Biochemist: The target is the UPF0125 protein AVO41_09170 from Piscirickettsiaceae.

Target sequence: MDERTQKRIPIEVAYALPEEQYLLTEEVAPGTTVEEALKQSELLKRFPDLDISQVGIFSQPVKPDHVLSPQDRIEVYRPLKADPRERRRKKVAQERQQSTEKS

Starting minibinder: SVLSEEEKKEIIEILKELMKNKKFRELVRELKELEGKDEEKFKEAFRKVMRFDSKNYLKILAILSGKMQYKEELYDEFKEILFSVQ

Predicted complex (target, then binder):
Amino acid sequence: MDERTQKRIPIEVAYALPEEQYLLTEEVAPGTTVEEALKQSELLKRFPDLDISQVGIFSQPVKPDHVLSPQDRIEVYRPLKADPRERRRKKVAQERQQSTEKS
Amino acid sequence: SVLSEEEKKEIIEILKELMKNKKFRELVRELKELEGKDEEKFKEAFRKVMRFDSKNYLKILAILSGKMQYKEELYDEFKEILFSVQ
């Protein structure tokens, strides 16, 4: 009996701030939901407090239990009321960190 | 309108640069022809448009992401802009 090898499906995880955009490529098992993929993602490792309740696929909001299709791009949307002064301060701190991380 | 005039101008400028590429124009034309006909094919064509240039799409997403409480209105506005850029 030929066991059907479940081909892992390629997906992307995106998080876009005004000052910096993240795009990660991952592979997940068939039947993986948006929430499951995000919980295992490098995005959440970098941003462990990120709110993943507002998500979408190619600019269309979906529920966290949405089952992924091949080449879906999961988008984590940022909070509705980001403080502009907080964004500016984060950008400055981020630039200082990045300038010390020259390869 | 969910998008401010400034936000619309930013999106339009990005899309104008993309429209210089014949392949992108072909993808947008195919997408526009599917509107109202086959929802699943429209969605697939939309994904092709959004995947054409991930860097520029993510810049657009940065603008859209802060407005997602307006879900359908935002999507409709973006679609209108995309189809209106020459």
């Amino acid at each position: 009996m030929d066991e059907r090898t479940q081909k892992r499906i390629p997906i992307e995880v995106a998080y876009a701030l005004p000052e910096e955009q993240y795009l990660l490529t991952e592979e997940v098992a068939p039947g993986t939901t948006v929430e499951e993929a995000l919980k295992q993602s490098e995005l959440l490792k970098r941003f462990p407090d990120l709110d993943i309740s507002q998500v979408g696929i190619f600019s269309q909001p979906v529920k966290p239990d949405h089952v992924l299709s091949p080449q879906d791009r999961i988008e984590v949307y940022r909070p509705l009321k980001a403080d502009p002064r907080e964004r500016r301060r984060k950008k400055v701190a981020q630039e200082r960190q990045q300038s010390t991380e020259k390869s | 309108s969910v998008l401010s005039e400034e936000e619309k101008k930013e999106i339009i400028e990005i899309l104008k640069e993309l429209m210089k590429n014949k392949k992108f124009r072909e993808l947008v034309r195919e997408l526009k022809e599917l509107e109202g006909k086959d929802e699943e094919k429209f969605k697939e064509a939309f994904r092709k448009v959004m995947r054409f240039d991930s860097k520029n799409y993510l810049k657009i997403l940065a603008i859209l992401s802060g407005k997602m409480q307006y879900k359908e209105e935002l999507y409709d506005e973006f679609k209108e802009i995309l189809f209106s850029v020459q």

Structural biologist: The structures are modelled, so every effect on binding is a prediction, not a measurement.

Biochemist: What does the first step, p.Met50Ser + p.Gly66Pro, do to the binder?

Structural biologist: Met50 only grazes target Phe58 and Arg73, and Gly66 grazes target Arg78 and Leu80. The predicted effect is positive, making this the reference, the design to build on and beat. Ser50 stays peripheral, while Pro66 packs against Arg78 and Leu80. The ring's added surface may help, but neither replacement is tested alone.

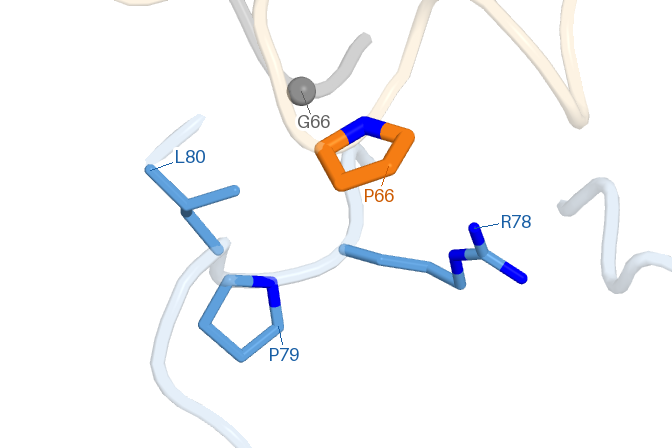
Binder p.Gly66Pro beside target Arg78, Pro79 and Leu80, with the old residue gray, the new orange and the target blue. Each close-up shows one of several predicted models, with close polar atoms joined by dashes; the text follows the consensus of the predictions, so the two can differ.

Biochemist: And p.Leu58Met?

Structural biologist: Leu58, in helix 4, rests against target Gln21 and Leu23. The variant is a poorer predicted binder. Methionine trades Leu23 for target Ala14 and Ala16, and binder Arg51 loses its salt bridge to target Glu12. Branched leucine probably fits better.

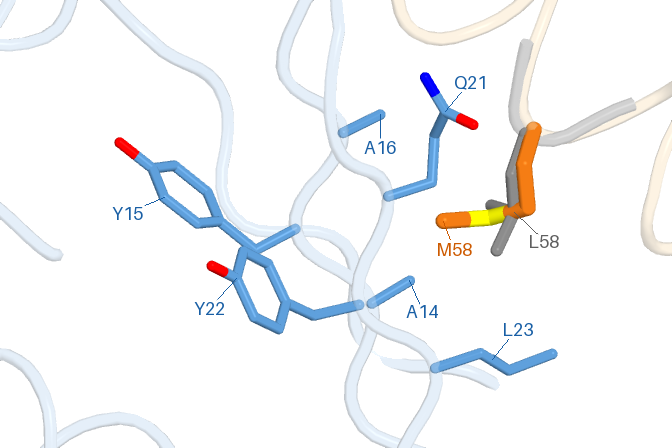
Binder p.Leu58Met among target Ala14, Ala16, Gln21 and Leu23.

Biochemist: What about p.Arg51Glu + p.Ser54Ala?

Structural biologist: On the target, Arg51 pairs with Glu12, touches Phe58 and hydrogen-bonds to Gln71's backbone; Ser54 hydrogen-bonds to Arg73. The pair is predicted to be harmless, but isn't kept. Of those interactions, only the Phe58 packing survives. Removing repulsion between binder Arg51 and target Arg73 may offset the losses.

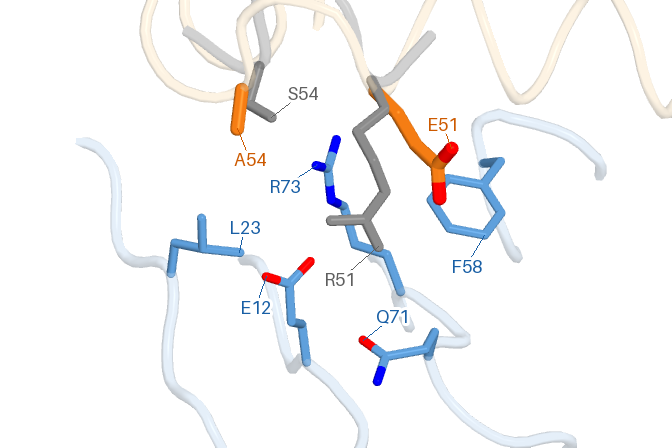
Binder p.Arg51Glu + p.Ser54Ala near target Glu12, Phe58, Gln71 and Arg73.

Biochemist: How does p.Tyr57Ser + p.Leu61Phe fare?

Structural biologist: Tyr57 hydrogen-bonds to target Ser59, and Leu61 nestles against target Ala16, Glu75 and Tyr77. The predicted effect is strongly negative. Ser57 bonds to target Arg73 instead, Phe61 additionally reaches target Ala14 and Tyr15, and the binder shifts. The ring may be too bulky, though losing tyrosine could also matter.

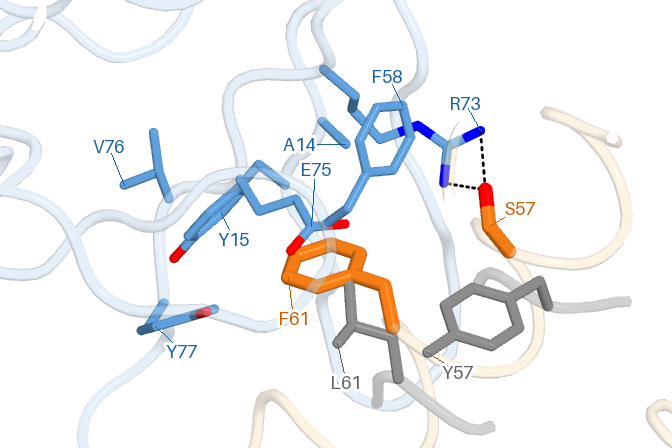
Binder p.Tyr57Ser + p.Leu61Phe with target Ala14, Arg73, Glu75 and Tyr77.

Biochemist: And p.Lys59Arg?

Structural biologist: Lys59, in helix 4, just brushes target Gln21. Predicted binding is essentially unchanged, and the reference stays. Arginine keeps both the charge and the glancing contact.

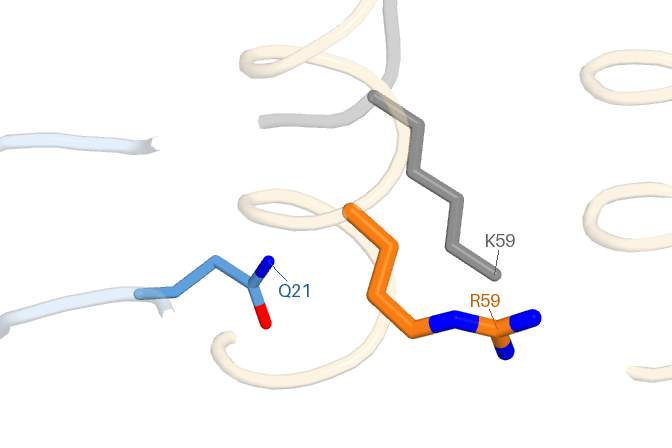
Binder p.Lys59Arg beside target Gln21.

Biochemist: What about p.Lys59Gly?

Structural biologist: This removes the same side chain near target Gln21, and is predicted to be harmful. Glycine still skims Gln21, so the cost may come from its flexibility destabilizing the helix.

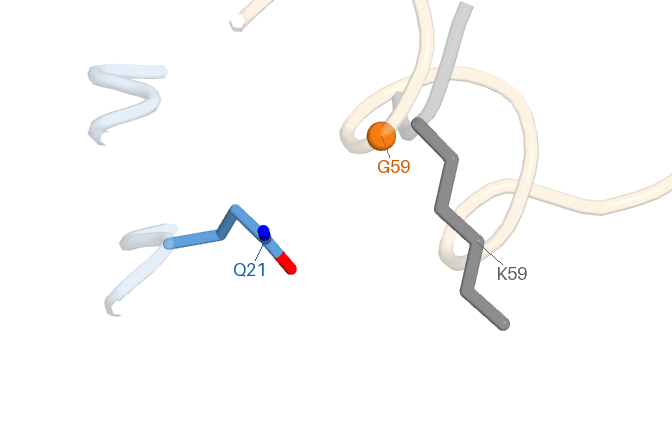
Binder p.Lys59Gly beside target Gln21.

Biochemist: What happens with p.Leu58Lys?

Structural biologist: Leu58 normally lies against target Gln21 and Leu23. The variant is predicted to bind far more weakly. Its placement is too uncertain to describe contacts, but burying a charge beside Leu23 is plausibly costly.

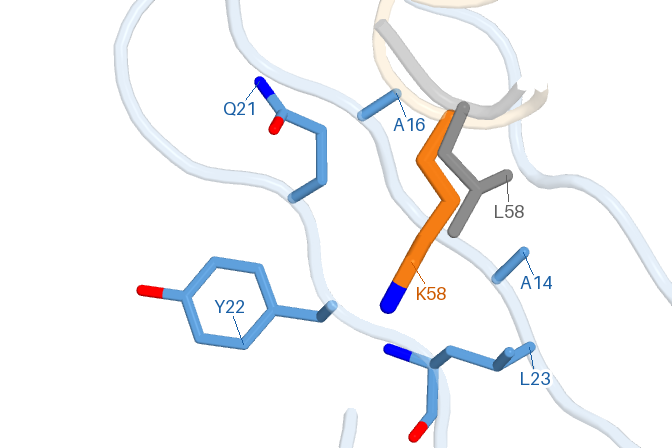
Binder p.Leu58Lys, laid onto the earlier design's pose, near target Gln21 and Leu23.

Biochemist: And p.Lys67Ala?

Structural biologist: Lys67 makes only faint contact with target Leu80. The predicted effect is negative. Alanine has no persistent partner, and so small a contact change doesn't explain the result.

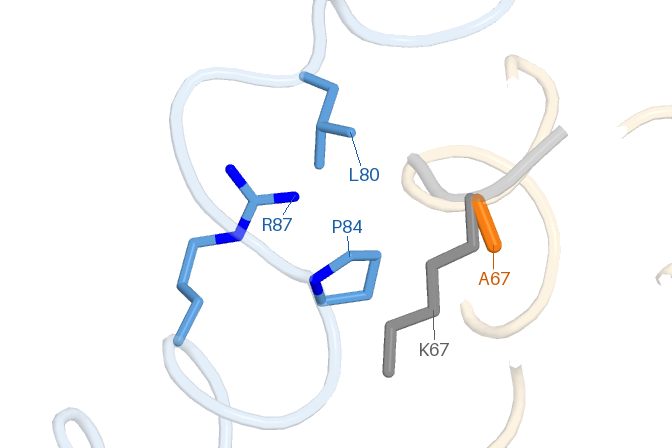
Binder p.Lys67Ala near target Leu80, Pro84 and Arg87.

Biochemist: What does p.Leu61Gly do?

Structural biologist: Leu61, in helix 4, covers target Ala16, Glu75 and Tyr77. The replacement is predicted to be very harmful. Glycine scarcely reaches Ala16, probably leaving a cavity and loosening the helix.

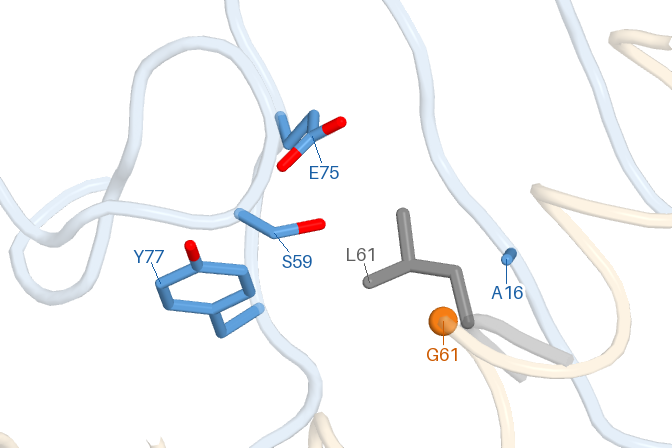
Binder p.Leu61Gly facing target Ala16, Glu75 and Tyr77.

Biochemist: And p.Leu61Ile?

Structural biologist: Leucine starts with those same partners. The predicted effect is neutral, and the reference keeps leucine. Isoleucine also covers target Ala16, Glu75 and Tyr77, suggesting that an aliphatic side chain of this size is what matters.

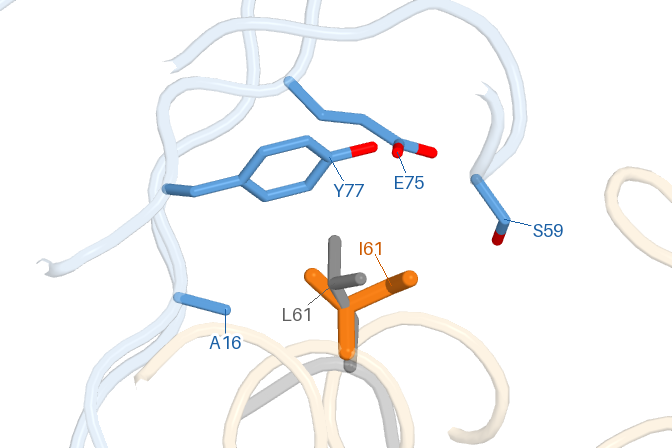
Binder p.Leu61Ile facing target Ala16, Glu75 and Tyr77.

Biochemist: How about p.Ser65Ala?

Structural biologist: Ser65 sits against target Tyr77 and hydrogen-bonds to target Arg78's backbone. The replacement is predicted to be harmless, though it isn't carried forward. Alanine keeps the packing without the bond, so small size may matter more than the hydroxyl.

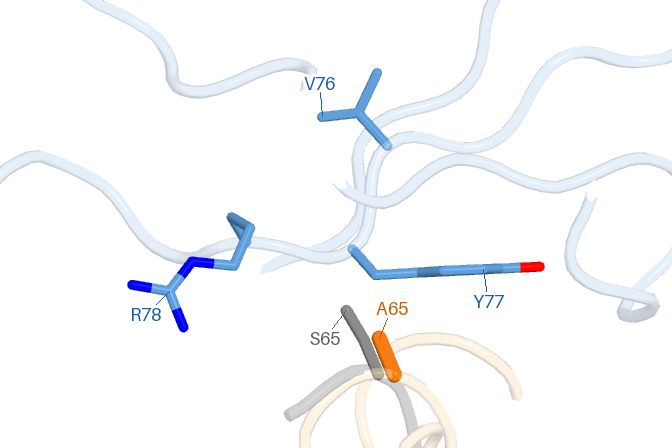
Binder p.Ser65Ala beside target Val76, Tyr77 and Arg78.

Biochemist: What comes of p.Ala62Pro?

Structural biologist: Ala62 touches target Ala16 and Leu17, and its backbone hydrogen-bonds to target Arg78. The result is a much poorer predicted binder. Proline adds contact with target Pro18 but loses that bond, and binder Pro66 loses its Arg78 packing. Proline here probably distorts helix 4.

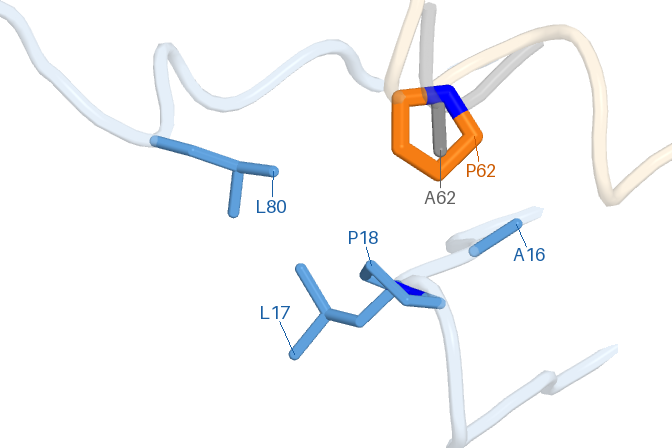
Binder p.Ala62Pro near target Ala16, Leu17 and Pro18, with the old binder laid onto the new pose.

Biochemist: And p.Tyr57Leu + p.Gln69Leu?

Structural biologist: Tyr57 bonds to target Ser59, while Gln69, in a loop, grazes target Leu80. Together, the predicted effect is negative. Leu69 packs against Leu80, but Leu57 finds no stable partner. Losing tyrosine's reach and hydroxyl may outweigh the gain, though the effects can't be separated.

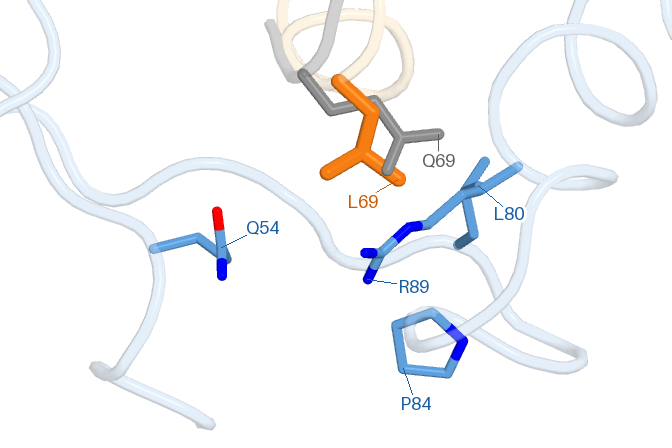
Binder p.Gln69Leu near target Gln54 and Leu80, with the old binder laid onto the new pose.

Biochemist: What about p.Lys43Trp?

Structural biologist: Lys43, in helix 3, has no lasting target contact. The variant is predicted to bind more tightly and becomes the reference. Tryptophan lies against target Gln60, its broad ring probably extending the interface.

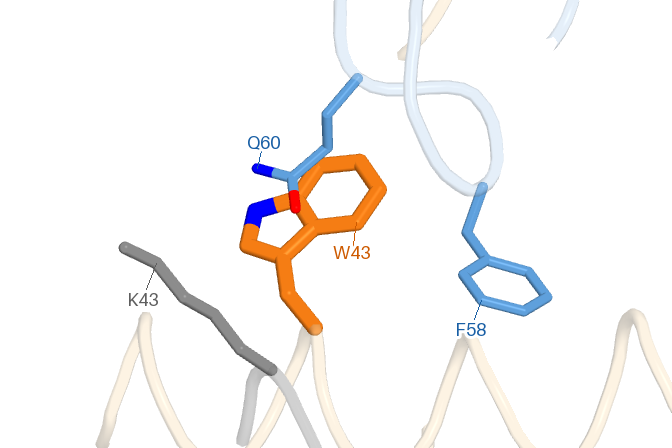
Binder p.Lys43Trp beside target Phe58 and Gln60.

Biochemist: How does p.Trp43Ser + p.Ala62Glu compare?

Structural biologist: Trp43 covers target Gln60; Ala62 meets target Ala16, Leu17 and Arg78. This step is predicted to be harmful. Glu62 gains salt bridges to target Arg78 and Arg85, but Ser43 loses Gln60, and binder Leu61 loses Ala16. The lost packing may outweigh the charge pairing, but neither replacement can be blamed alone.

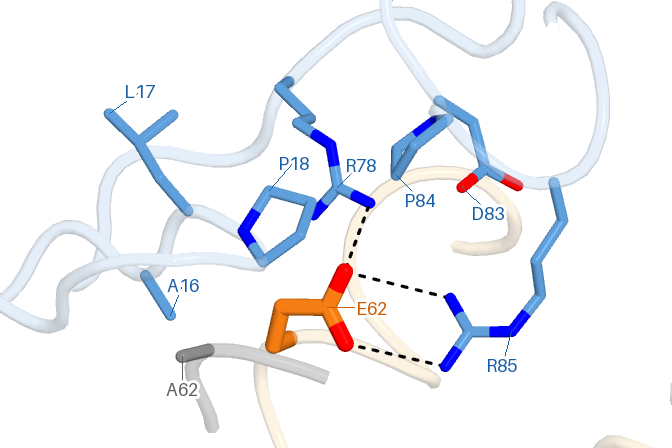
Binder p.Ala62Glu among target Ala16, Leu17, Arg78 and Arg85.

Biochemist: And p.Ser65Glu?

Structural biologist: Ser65 still meets target Tyr77 and Arg78's backbone. The predicted effect is strongly negative. Glutamate keeps both contacts and adds a salt bridge to Arg78, yet binder Pro66 and Met68 lose their packing against target Arg78 and Pro61, respectively. The longer side chain probably crowds a tight spot.

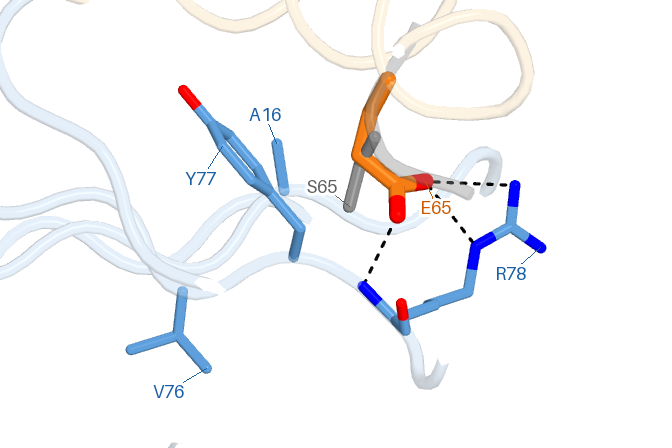
Binder p.Ser65Glu beside target Val76, Tyr77 and Arg78.

Biochemist: What does p.Leu58Phe + p.Glu73Lys do?

Structural biologist: Leu58 now contacts target Ala14, Gln21 and Leu23; binder Glu73, in helix 5, has no regular target partner. The variant is predicted to bind much more weakly. Phe58 also reaches target Arg73, binder Lys73 stays unengaged, and binder Met68 loses target Ser59 and Pro61. An oversized ring would fit the earlier preference for leucine, but the charge reversal may contribute.

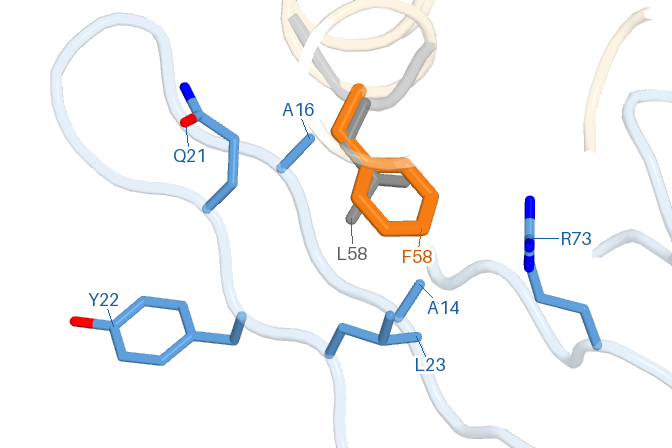
Binder p.Leu58Phe among target Ala14, Gln21, Leu23 and Arg73.

Biochemist: And p.Gln69Pro?

Structural biologist: Loop residue Gln69 only skims target Leu80. The replacement is predicted to be helpful and joins the reference. Proline merely brushes target Gln54, so contacts don't explain the gain; it may stiffen the loop in a useful shape.

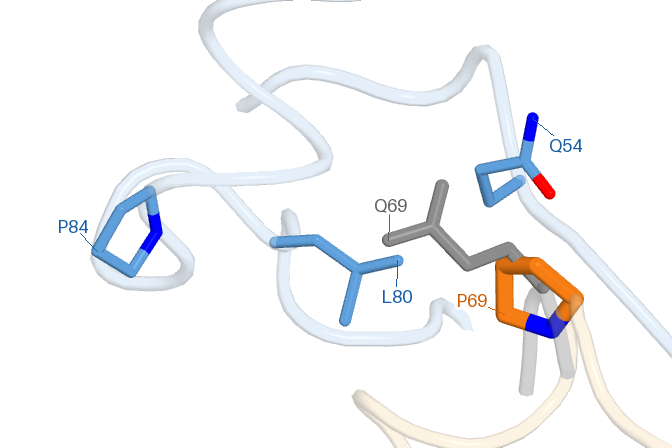
Binder p.Gln69Pro near target Gln54, Leu80 and Pro84.

Biochemist: Which design is best overall?

Structural biologist: The one carrying p.Lys43Trp + p.Met50Ser + p.Gly66Pro + p.Gln69Pro. It is a far better predicted binder than the start, with a confidently modelled interface.

Its sequence: SVLSEEEKKEIIEILKELMKNKKFRELVRELKELEGKDEEKFWEAFRKVSRFDSKNYLKILAILSPKMPYKEELYDEFKEILFSVQ

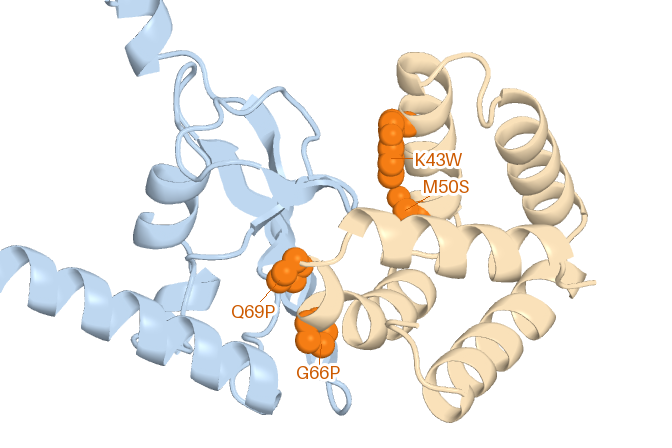
The final complex, with the target pale blue, the binder pale orange and side chains differing from the start as orange spheres.

Biochemist: So what does this target want from a binder?

Structural biologist: The predictions favor a snug helix 4: leucine at 58 against target Ala14, Gln21 and Leu23, leucine or isoleucine at 61 against target Ala16 and Glu75, alanine at 62, and serine or alanine at 65 against target Tyr77. Tyr57 bonding to target Ser59 and Pro66 against target Arg78 and Leu80 also appear useful, though that evidence comes from paired replacements.

Around this core, they favor tryptophan at 43 against target Gln60, lysine at 67 and proline at loop position 69. Binder Arg47 and Arg51 rest on target Phe58, Arg47 also pairs with target Asp72, and binder Met68 spans target Ser59, Pro61 and Tyr77.

They disfavor methionine or lysine at binder position 58, glycine at 59 or 61, proline at 62, glutamate at 65 and possibly aromatic rings at 58 or 61. Preserving close packing appears to matter more here than adding salt bridges.